Minibinder design against a Pseudomonadota transmembrane protein

A tryptophan among largely hydrophobic helices is the landmark of this site on the target, a transmembrane protein from Pseudomonadota (possibly a single domain of it). The binder has 70 residues and meets the site with two helices. All structures and binding outcomes here are computed, with no experiment behind them.

Target sequence: MSHPVFLESPPWPRMPEGRKGELKTYFSAGGPSLEANAHIPLFWRALFAADDIHFAYVIDDLDPDDAALEREAFPENAAQAEKDAKYPYLVTTKALALTRTTRRRDHLIELVGERFRPIYDAFVDYIATAYGPFILVRTSGLPDVTDATEWLVTELEQITALDHGTRVHADLSDEIENLKRAADTDTVWRTTGMGAPRAEVNPWPSQSLVDAFPACAPRAPRAPRAPRTPRNRYAAATSPDSQHPAEAHRSRVSNRLDKVLEWVAILVFAGTFVGTWAATRSIWQSILATAIATAAMAWLLVRVRRLE

Starting binder, the initial lead: SPEAKLRRMLRRYAALAESFLAYAREMEKEIKGGAGDDPEFMADFHFNATEYFYDLYRTLARIRAHLADN

Here is the predicted structure of the unmutated complex.
Amino acid sequence: MSHPVFLESPPWPRMPEGRKGELKTYFSAGGPSLEANAHIPLFWRALFAADDIHFAYVIDDLDPDDAALEREAFPENAAQAEKDAKYPYLVTTKALALTRTTRRRDHLIELVGERFRPIYDAFVDYIATAYGPFILVRTSGLPDVTDATEWLVTELEQITALDHGTRVHADLSDEIENLKRAADTDTVWRTTGMGAPRAEVNPWPSQSLVDAFPACAPRAPRAPRAPRTPRNRYAAATSPDSQHPAEAHRSRVSNRLDKVLEWVAILVFAGTFVGTWAATRSIWQSILATAIATAAMAWLLVRVRRLE
Amino acid sequence: SPEAKLRRMLRRYAALAESFLAYAREMEKEIKGGAGDDPEFMADFHFNATEYFYDLYRTLARIRAHLADN
């Protein structure tokens, strides 16, 4: 399962809080967004310090007006959501981020090697010219971290140590060695993530970077991720280390049946969609067939749960 | 509060469905433009669609169970 993280240019120095229209404004603002999978790229980390870690709530609804009404009508639900549905993210000002990148530049390039210097400088220039006054990392998609907060603190402390000349932590040293061995086609993507495919405004990698390093040229377009709010970790990931113990304990018996049905449902949906596409080459026939399968599976789940 | 919970679940289902259909319309443009012949593009699209259908399935199942309980 893919777990994207994003370097975003938000209209505010925070994740949405559920006020009317806020989610729509945040996700439709049209600013630049870089994407990485399941980790925060090294050069993104150069923008931040540990004090930039903030917390947001997972909003179950896609419409924040309904979430605000729910909190007002059912204060006990809001308190429970606060306990169970926080996630860390990063936010800072562009001014502070650029100051940090200047301070950290020579040490980072000494560590990763000279071939990364033009990549770092192009990335910093991209931040300076394409991003607004706030820079945010949306991190709710980090799948293999048992505690995303602890992971973020550790990663930011390691990068902050460059400001003080402190010895490089072993985990950062291992990452740096892997970067030194990376193929030229992977250097940009591993350190800075990827921009939106077919971006006409503010593409990344920038044209000047592609001209200097043709191997980093964008590959064939990839299907973009739908713009979505961070999901509840329990709904999106099933790692035992990622679950809250109290919720896992209270739902243990139900969760074993739910896990089996979850895998069956995923296989049915993927199989129906892919199979119908292969047979018809019609996206809408694939959607229709899978929607029918979804309804049938939802009906069957309820009947199975009731018979037990 | 049971009516409020049902209304919230129905709104979530509708919002997810609308979001998916908007995404599917954009992907149809890419597929008709030639991306439909790229196996990596199609694999990513199928994965994203499966995630949407799983969320829709869970929401619909919760609605069904709520109606049966109340």
């Amino acid at each position: 399962m893919s777990h994207p993280v994003f370097l975003e240019s938000p209209p505010w120095p925070r994740m949405p809080e559920g006020r009317k229209g806020e989610l729509k404004t945040y996700f439709s603002a049209g600013g630049p967004s870089l994407e990485a999978n399941a980790h925060i790229p090294l050069f993104w980390r150069a923008l931040f310090a540990a004090d930039d870690i903030h917390f947001a709530y997972v909003i179950d609804d896609l419409d924040p007006d309904d979430a605000a009404l729910e909190r007002e009508a059912f204060p006990e639900n809001a308190a429970q959501a606060e306990k169970d549905a926080k996630y860390p993210y990063l936010v800072t000002t562009k001014a502070l981020a650029l100051t940090r990148t200047t301070r950290r530049r020579d040490h980072l390039i000494e560590l990763v090697g000279e071939r990364f210097r033009p990549i770092y400088d192009a990335f910093v220039d991209y931040i300076a010219t394409a991003y607004g006054p706030f820079i945010l990392v949306r991190t709710s998609g980090l799948p293999d971290v048992t505690d995303a907060t602890e992971w973020l603190v550790t990663e930011l402390e390691q990068i902050t140590a460059l400001d003080h000349g402190t010895r490089v932590h072993a985990d950062l040293s291992d990452e740096i060695e892997n970067l030194k061995r990376a193929a030229d086609t992977d250097t940009v993507w591993r350190t800075t993530g990827m921009g939106a495919p077919r971006a006409e405004v503010n593409p990344w990698p920038s044209q000047s970077l592609v001209d200097a390093f043709p191997a980093c040229a964008p590959r064939a377009p990839r299907a973009p991720r739908a713009p979505r709010t961070p999901r509840n970790r329990y709904a999106a990931a099933t790692s035992p280390d990622s679950q809250h113990p109290a919720e896992a304990h209270r739902s243990r018996v139900s969760n074993r049946l739910d896990k089996v049905l979850e895998w069956v449902a995923i296989l049915v949906f993927a199989g129906t969609f892919v199979g119908t596409w292969a047979a018809t080459r019609s996206i809408w026939q694939s959607i229709l067939a899978t929607a029918i399968a979804t309804a049938a599976m939802a009906w069957l789940l309820v009947r199975v749960r009731r018979l037990e | 509060s049971p009516e409020a919970k049902l209304r919230r679940m129905l709104r979530r289902y509708a919002a997810l469905a609308e979001s998916f259909l908007a995404y599917a319309r954009e992907m149809e443009k890419e597929i008709k433009g030639g991306a439909g012949d790229d196996p990596e593009f199609m694999a990513d699209f199928h994965f994203n669609a499966t995630e949407y259908f799983y969320d829709l399935y869970r929401t619909l199942a919760r609605i069904r169970a709520h109606l049966a309980d109340n």

Variant 1. E28→W/A68→S alters both binder helices. E28 lies against target I283 and W284 and hydrogen-bonds to the latter, while A68 only grazes target R306. Predicted engagement of the target wanes, and the starting design remains the current lead. The variant cannot be placed reliably. Losing the glutamate's hydrogen bond may contribute, though the two changes are not tested separately.

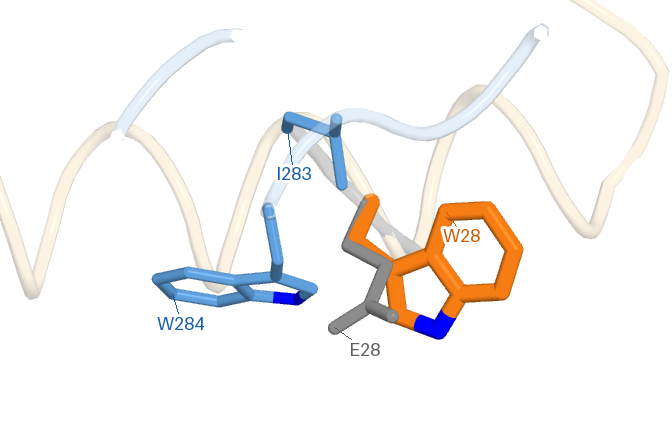
Binder E28→W overlaid on the earlier pose beside target I283 and W284, with the old side chain gray, the new one orange and target residues blue. Throughout, dashed lines are the polar contacts of just the one model drawn; the text goes by what most predictions agree on, which may be fewer bonds.

Variant 2. In Y23→F/F47→H, the outgoing tyrosine hydrogen-bonds to the backbone of target P224 and touches A226, and the outgoing phenylalanine brushes target R225. The computed verdict is detrimental, so the pair is dropped. No dependable bound arrangement emerges. Removal of the tyrosine hydroxyl is one possible cause.

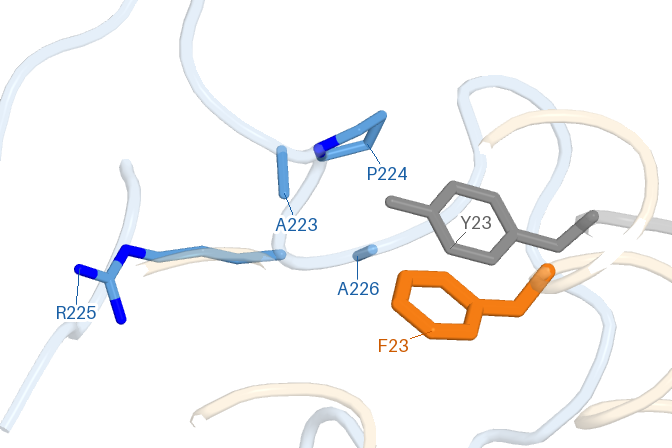
Binder Y23→F with target A223, P224, R225 and A226.

Variant 3. E28→Y/F41→W replaces the glutamate beside target I283 and W284, along with a phenylalanine resting on target R222 and A223. Swapping these in is expected to leave a weaker binder, and neither is kept. The binding geometry is uncertain. Both variants with an aromatic residue at binder position 28 fare worse, hinting that target W284 favors a slimmer hydrogen-bond acceptor, although each carries a second change.

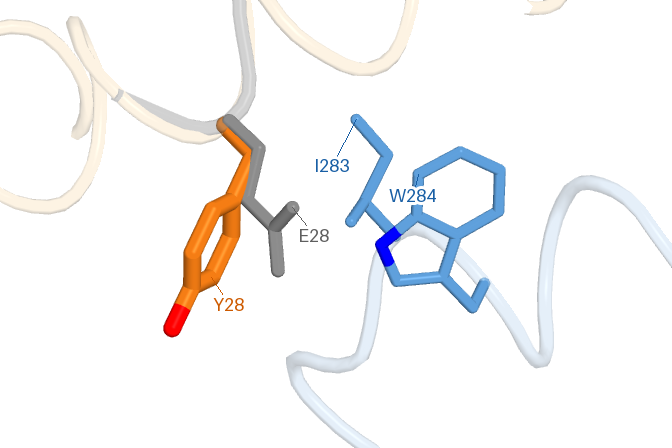
Binder E28→Y overlaid on the earlier pose, with target I283 and W284.

Variant 4. A61→V changes a helix 2 alanine that sits against target A298 and L301. The variant is predicted to bind more strongly and becomes the current lead. V61 keeps both partners, and its extra methyl groups plausibly fill this nonpolar spot better. Elsewhere, binder Y54, L60 and R62 gain contacts with target I266, T294 and E70, respectively. Binder E51 loses its salt bridge to target R231, and binder Y57 leaves target L301.

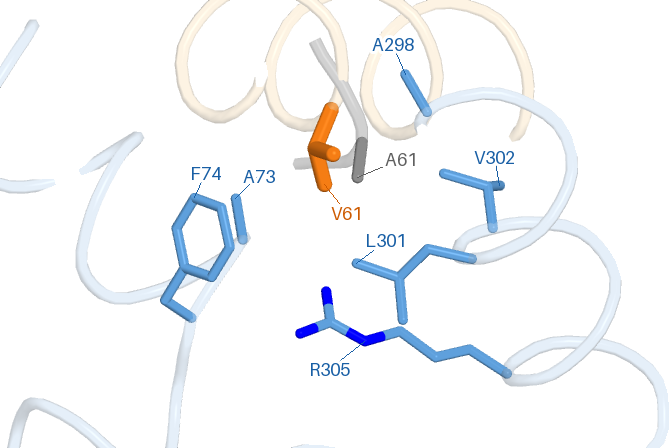
Binder A61→V among target residues including A298, L301, V302 and R305.

Variant 5. I31→P replaces a helix 1 isoleucine nestled against target W277 and I283. Modelled binding is severely impaired, and I31 stays. No trustworthy placement is found. Proline lacks the backbone NH that a helix uses for hydrogen bonding, so it probably distorts helix 1 as well as removing a hydrophobic contact.

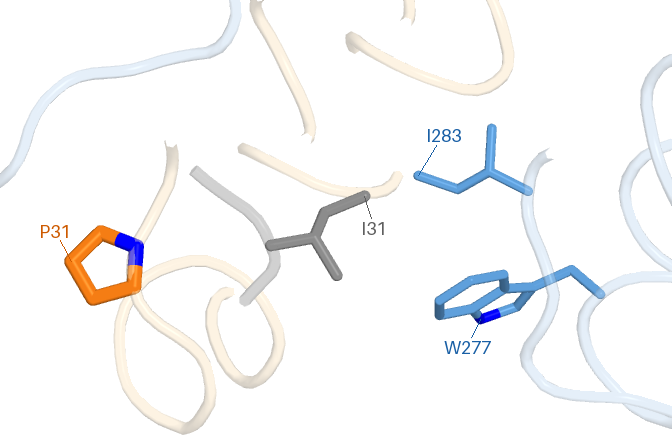
Binder I31→P overlaid on the earlier pose, with target W277 and I283.

Variant 6. R12→K/T50→F alters a helix 1 arginine touching target L62 and a helix 2 threonine touching target A270. In this model, the pair appears to leave the binder far worse at binding, and it is discarded. The variant's position on the target is unresolved. A phenyl ring may be too large for the space beside target A270, but an effect of the lysine cannot be excluded.

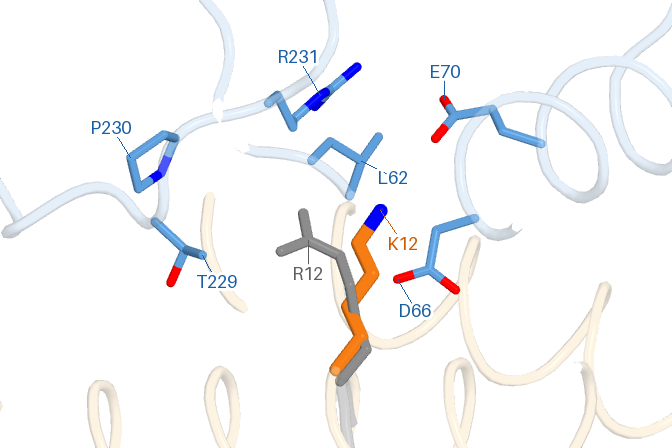
Binder R12→K overlaid on the earlier pose, with target residues including L62, D66, E70 and R231.

Variant 7. R64→L/A65→E falls near the end of helix 2. R64 leans on target W299 and V302, close to the like charge of R306, while A65 just reaches target V302. Predicted engagement intensifies greatly, and both changes enter the current lead. L64 settles against target A298 and V302, and E65 touches target V302 and forms a salt bridge with R305. Binder E40 loses its salt bridge to target R219, and binder F47 leaves target M1 and S2. Trading repulsion for attraction beside two target arginines is a likely explanation, though the credit cannot be divided between the changes.

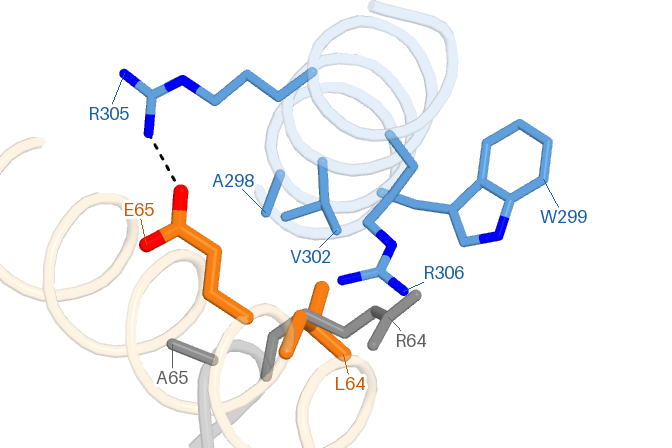
Binder R64→L/A65→E with target A298, W299, V302, R305 and R306.

Variant 8. E30→V/F47→Y replaces a helix 1 glutamate salt-bridged to target R198 and a helix 2 phenylalanine that now has no lasting target partner. The computed verdict is inconsequential, and the current lead stands. The binder shifts, with V30 making no persistent contact and Y47 skimming target M1 and R225. The salt bridge therefore looks dispensable.

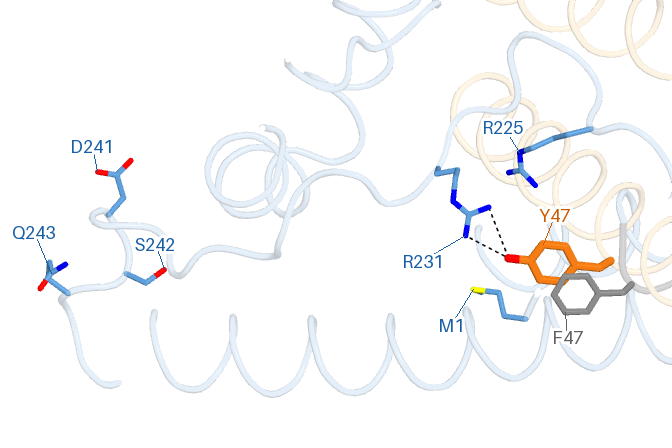
Binder F47→Y with target residues including M1, R225 and R231.

Variant 9. R8→G/E51→L removes a helix 1 arginine that forms salt bridges with target D65 and D66, and a helix 2 glutamate with no regular partner. The swap is expected to leave about as good a binder and is not adopted. The pose moves, and neither new residue holds a target contact. These charge pairs outside the helical site seem to add little.

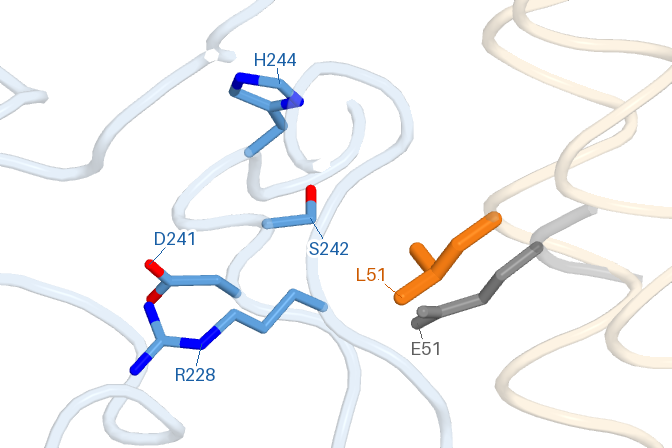
Binder E51→L with target R228, D241, S242 and H244.

Variant 10. E30→K/H46→F reverses the charge paired with target R198 and replaces a helix 2 histidine lying on target F273, V274 and W277. The variant is predicted to bind more strongly and takes over as the current lead. F46 meets the same three residues, while K30 has no stable partner. As the binder repositions, its Y23 leaves target A226 and its D37 loses a salt bridge to target R281. Phenylalanine plausibly suits this aromatic, nonpolar patch better than the more polar histidine, but no variant isolates that change.

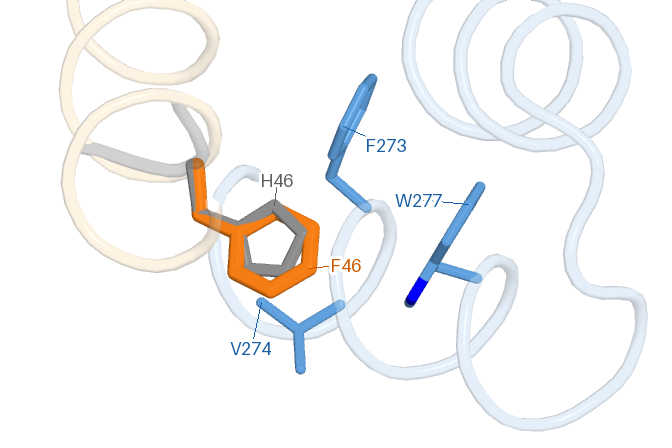
Binder H46→F with target F273, V274 and W277, the old binder overlaid on the new pose.

Variant 11. G33→E/D44→E alters one residue in each binder helix, neither in sustained contact with the target. Modelled binding is essentially unchanged, and the pair is not carried forward. The pose shifts but neither glutamate finds a partner, which may explain the indifference.

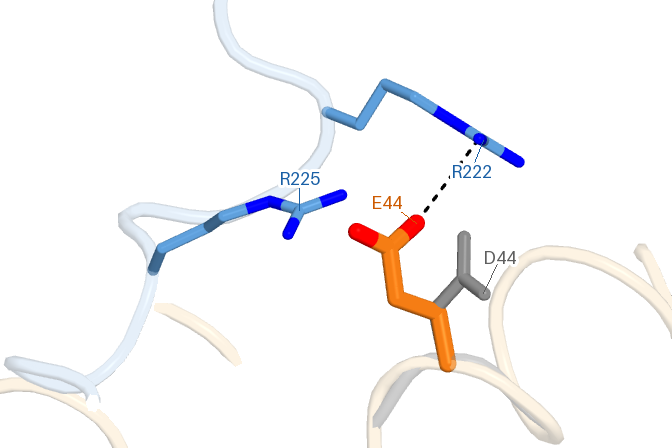
Binder D44→E with target R222 and R225, the old binder overlaid on the new pose.

Variant 12. A24→K/Y54→L replaces a helix 1 alanine against target W284 and a helix 2 tyrosine spanning target E262, I266 and F269. In this model, binding appears far worse, and the current lead is retained. K24 touches target I283, W284 and I287, but in the shifted pose binder L21 and R25 come off W284 and binder E28 loses its hydrogen bond to it. L54 keeps target E262 and I266 but misses F269. New contacts from binder F41 to target R222 and binder R58 to target E262 do not compensate. Crowding around the tryptophan, loss of aromatic packing, or both could be responsible.

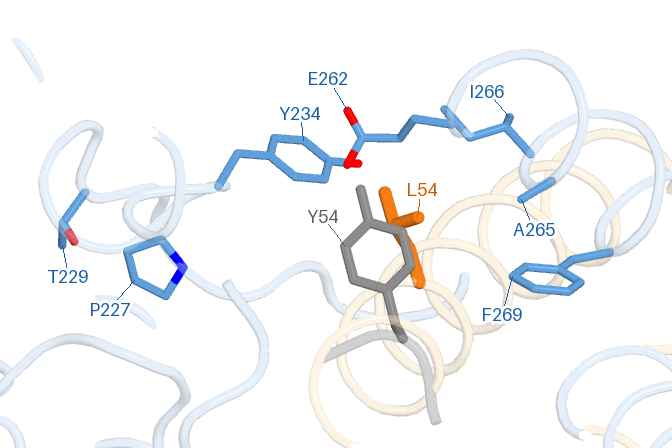
Binder Y54→L with target residues including E262, A265, I266 and F269.

Variant 13. E51→I/T59→Y changes two helix 2 residues without consistent target contacts. Predicted engagement persists about unchanged, and neither is kept. The binder moves, and I51 remains unpartnered while Y59 touches and hydrogen-bonds to target E70. Binder K5 gains a salt bridge to target E72, and binder R12 pairs with target E70 and touches D66. Such polar contacts may only repay the cost of displacing water.

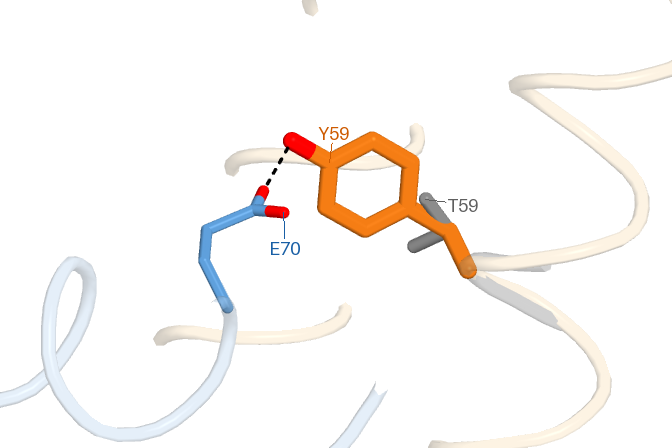
Binder T59→Y with target E70, the old binder overlaid on the new pose.

Variant 14. G33→E alone replaces a helix 1 glycine that has no lasting hold on the target. The computed effect is negligible, and the current lead stays. Although the pose shifts, E33 remains unpartnered, as in variant 11, suggesting that this position lies outside the working interface.

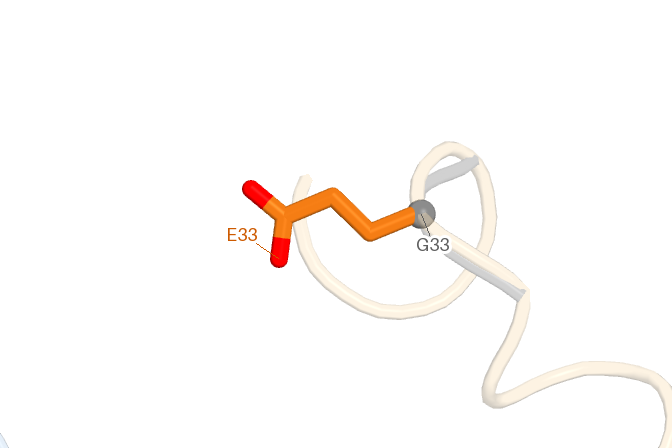
Binder G33→E, the old binder overlaid on the new pose, with no target residue near enough to draw.

The best design overall is variant 10, carrying E30→K/H46→F/A61→V/R64→L/A65→E. It is predicted to bind far better than the start, and its interface is modelled with confidence.

Final sequence: SPEAKLRRMLRRYAALAESFLAYAREMEKKIKGGAGDDPEFMADFFFNATEYFYDLYRTLVRILEHLADN

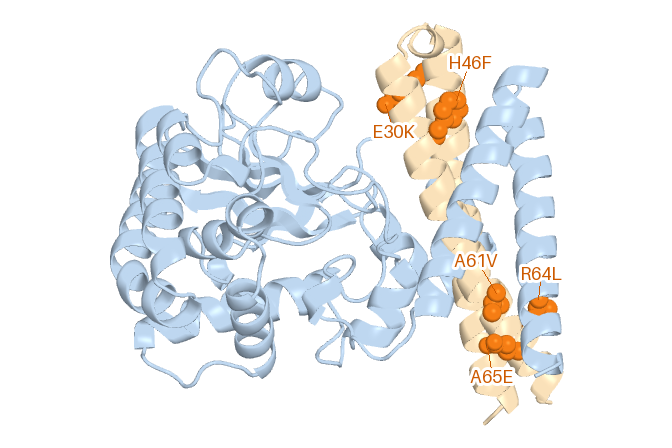
The whole final complex, with the target pale blue, the binder pale orange and side chains that differ from the start as orange spheres.

The predictions favor a long hydrophobic face on binder helix 2. Its aromatic F45, F46, F53, Y54 and Y57 cover the surface around target F269, F273 and W277, and its aliphatic L60, V61 and L64 gather around target A298. Beyond them, acidic binder E65 and D69 complement target R305 and R306. On helix 1, binder L21, R25, a small A24 and a hydrogen-bonding E28 surround target W284, flanked by hydrophobic binder F20 and I31.

The predictions disfavor proline at binder position 31. Judging only from paired changes, they also caution against aromatics at 28, bulk at 24 or 50, loss of the ring at 54 and positive charge at 64. Changes at binder positions 8, 33, 44, 51 and 59 make little predicted difference, even when peripheral salt bridges come or go.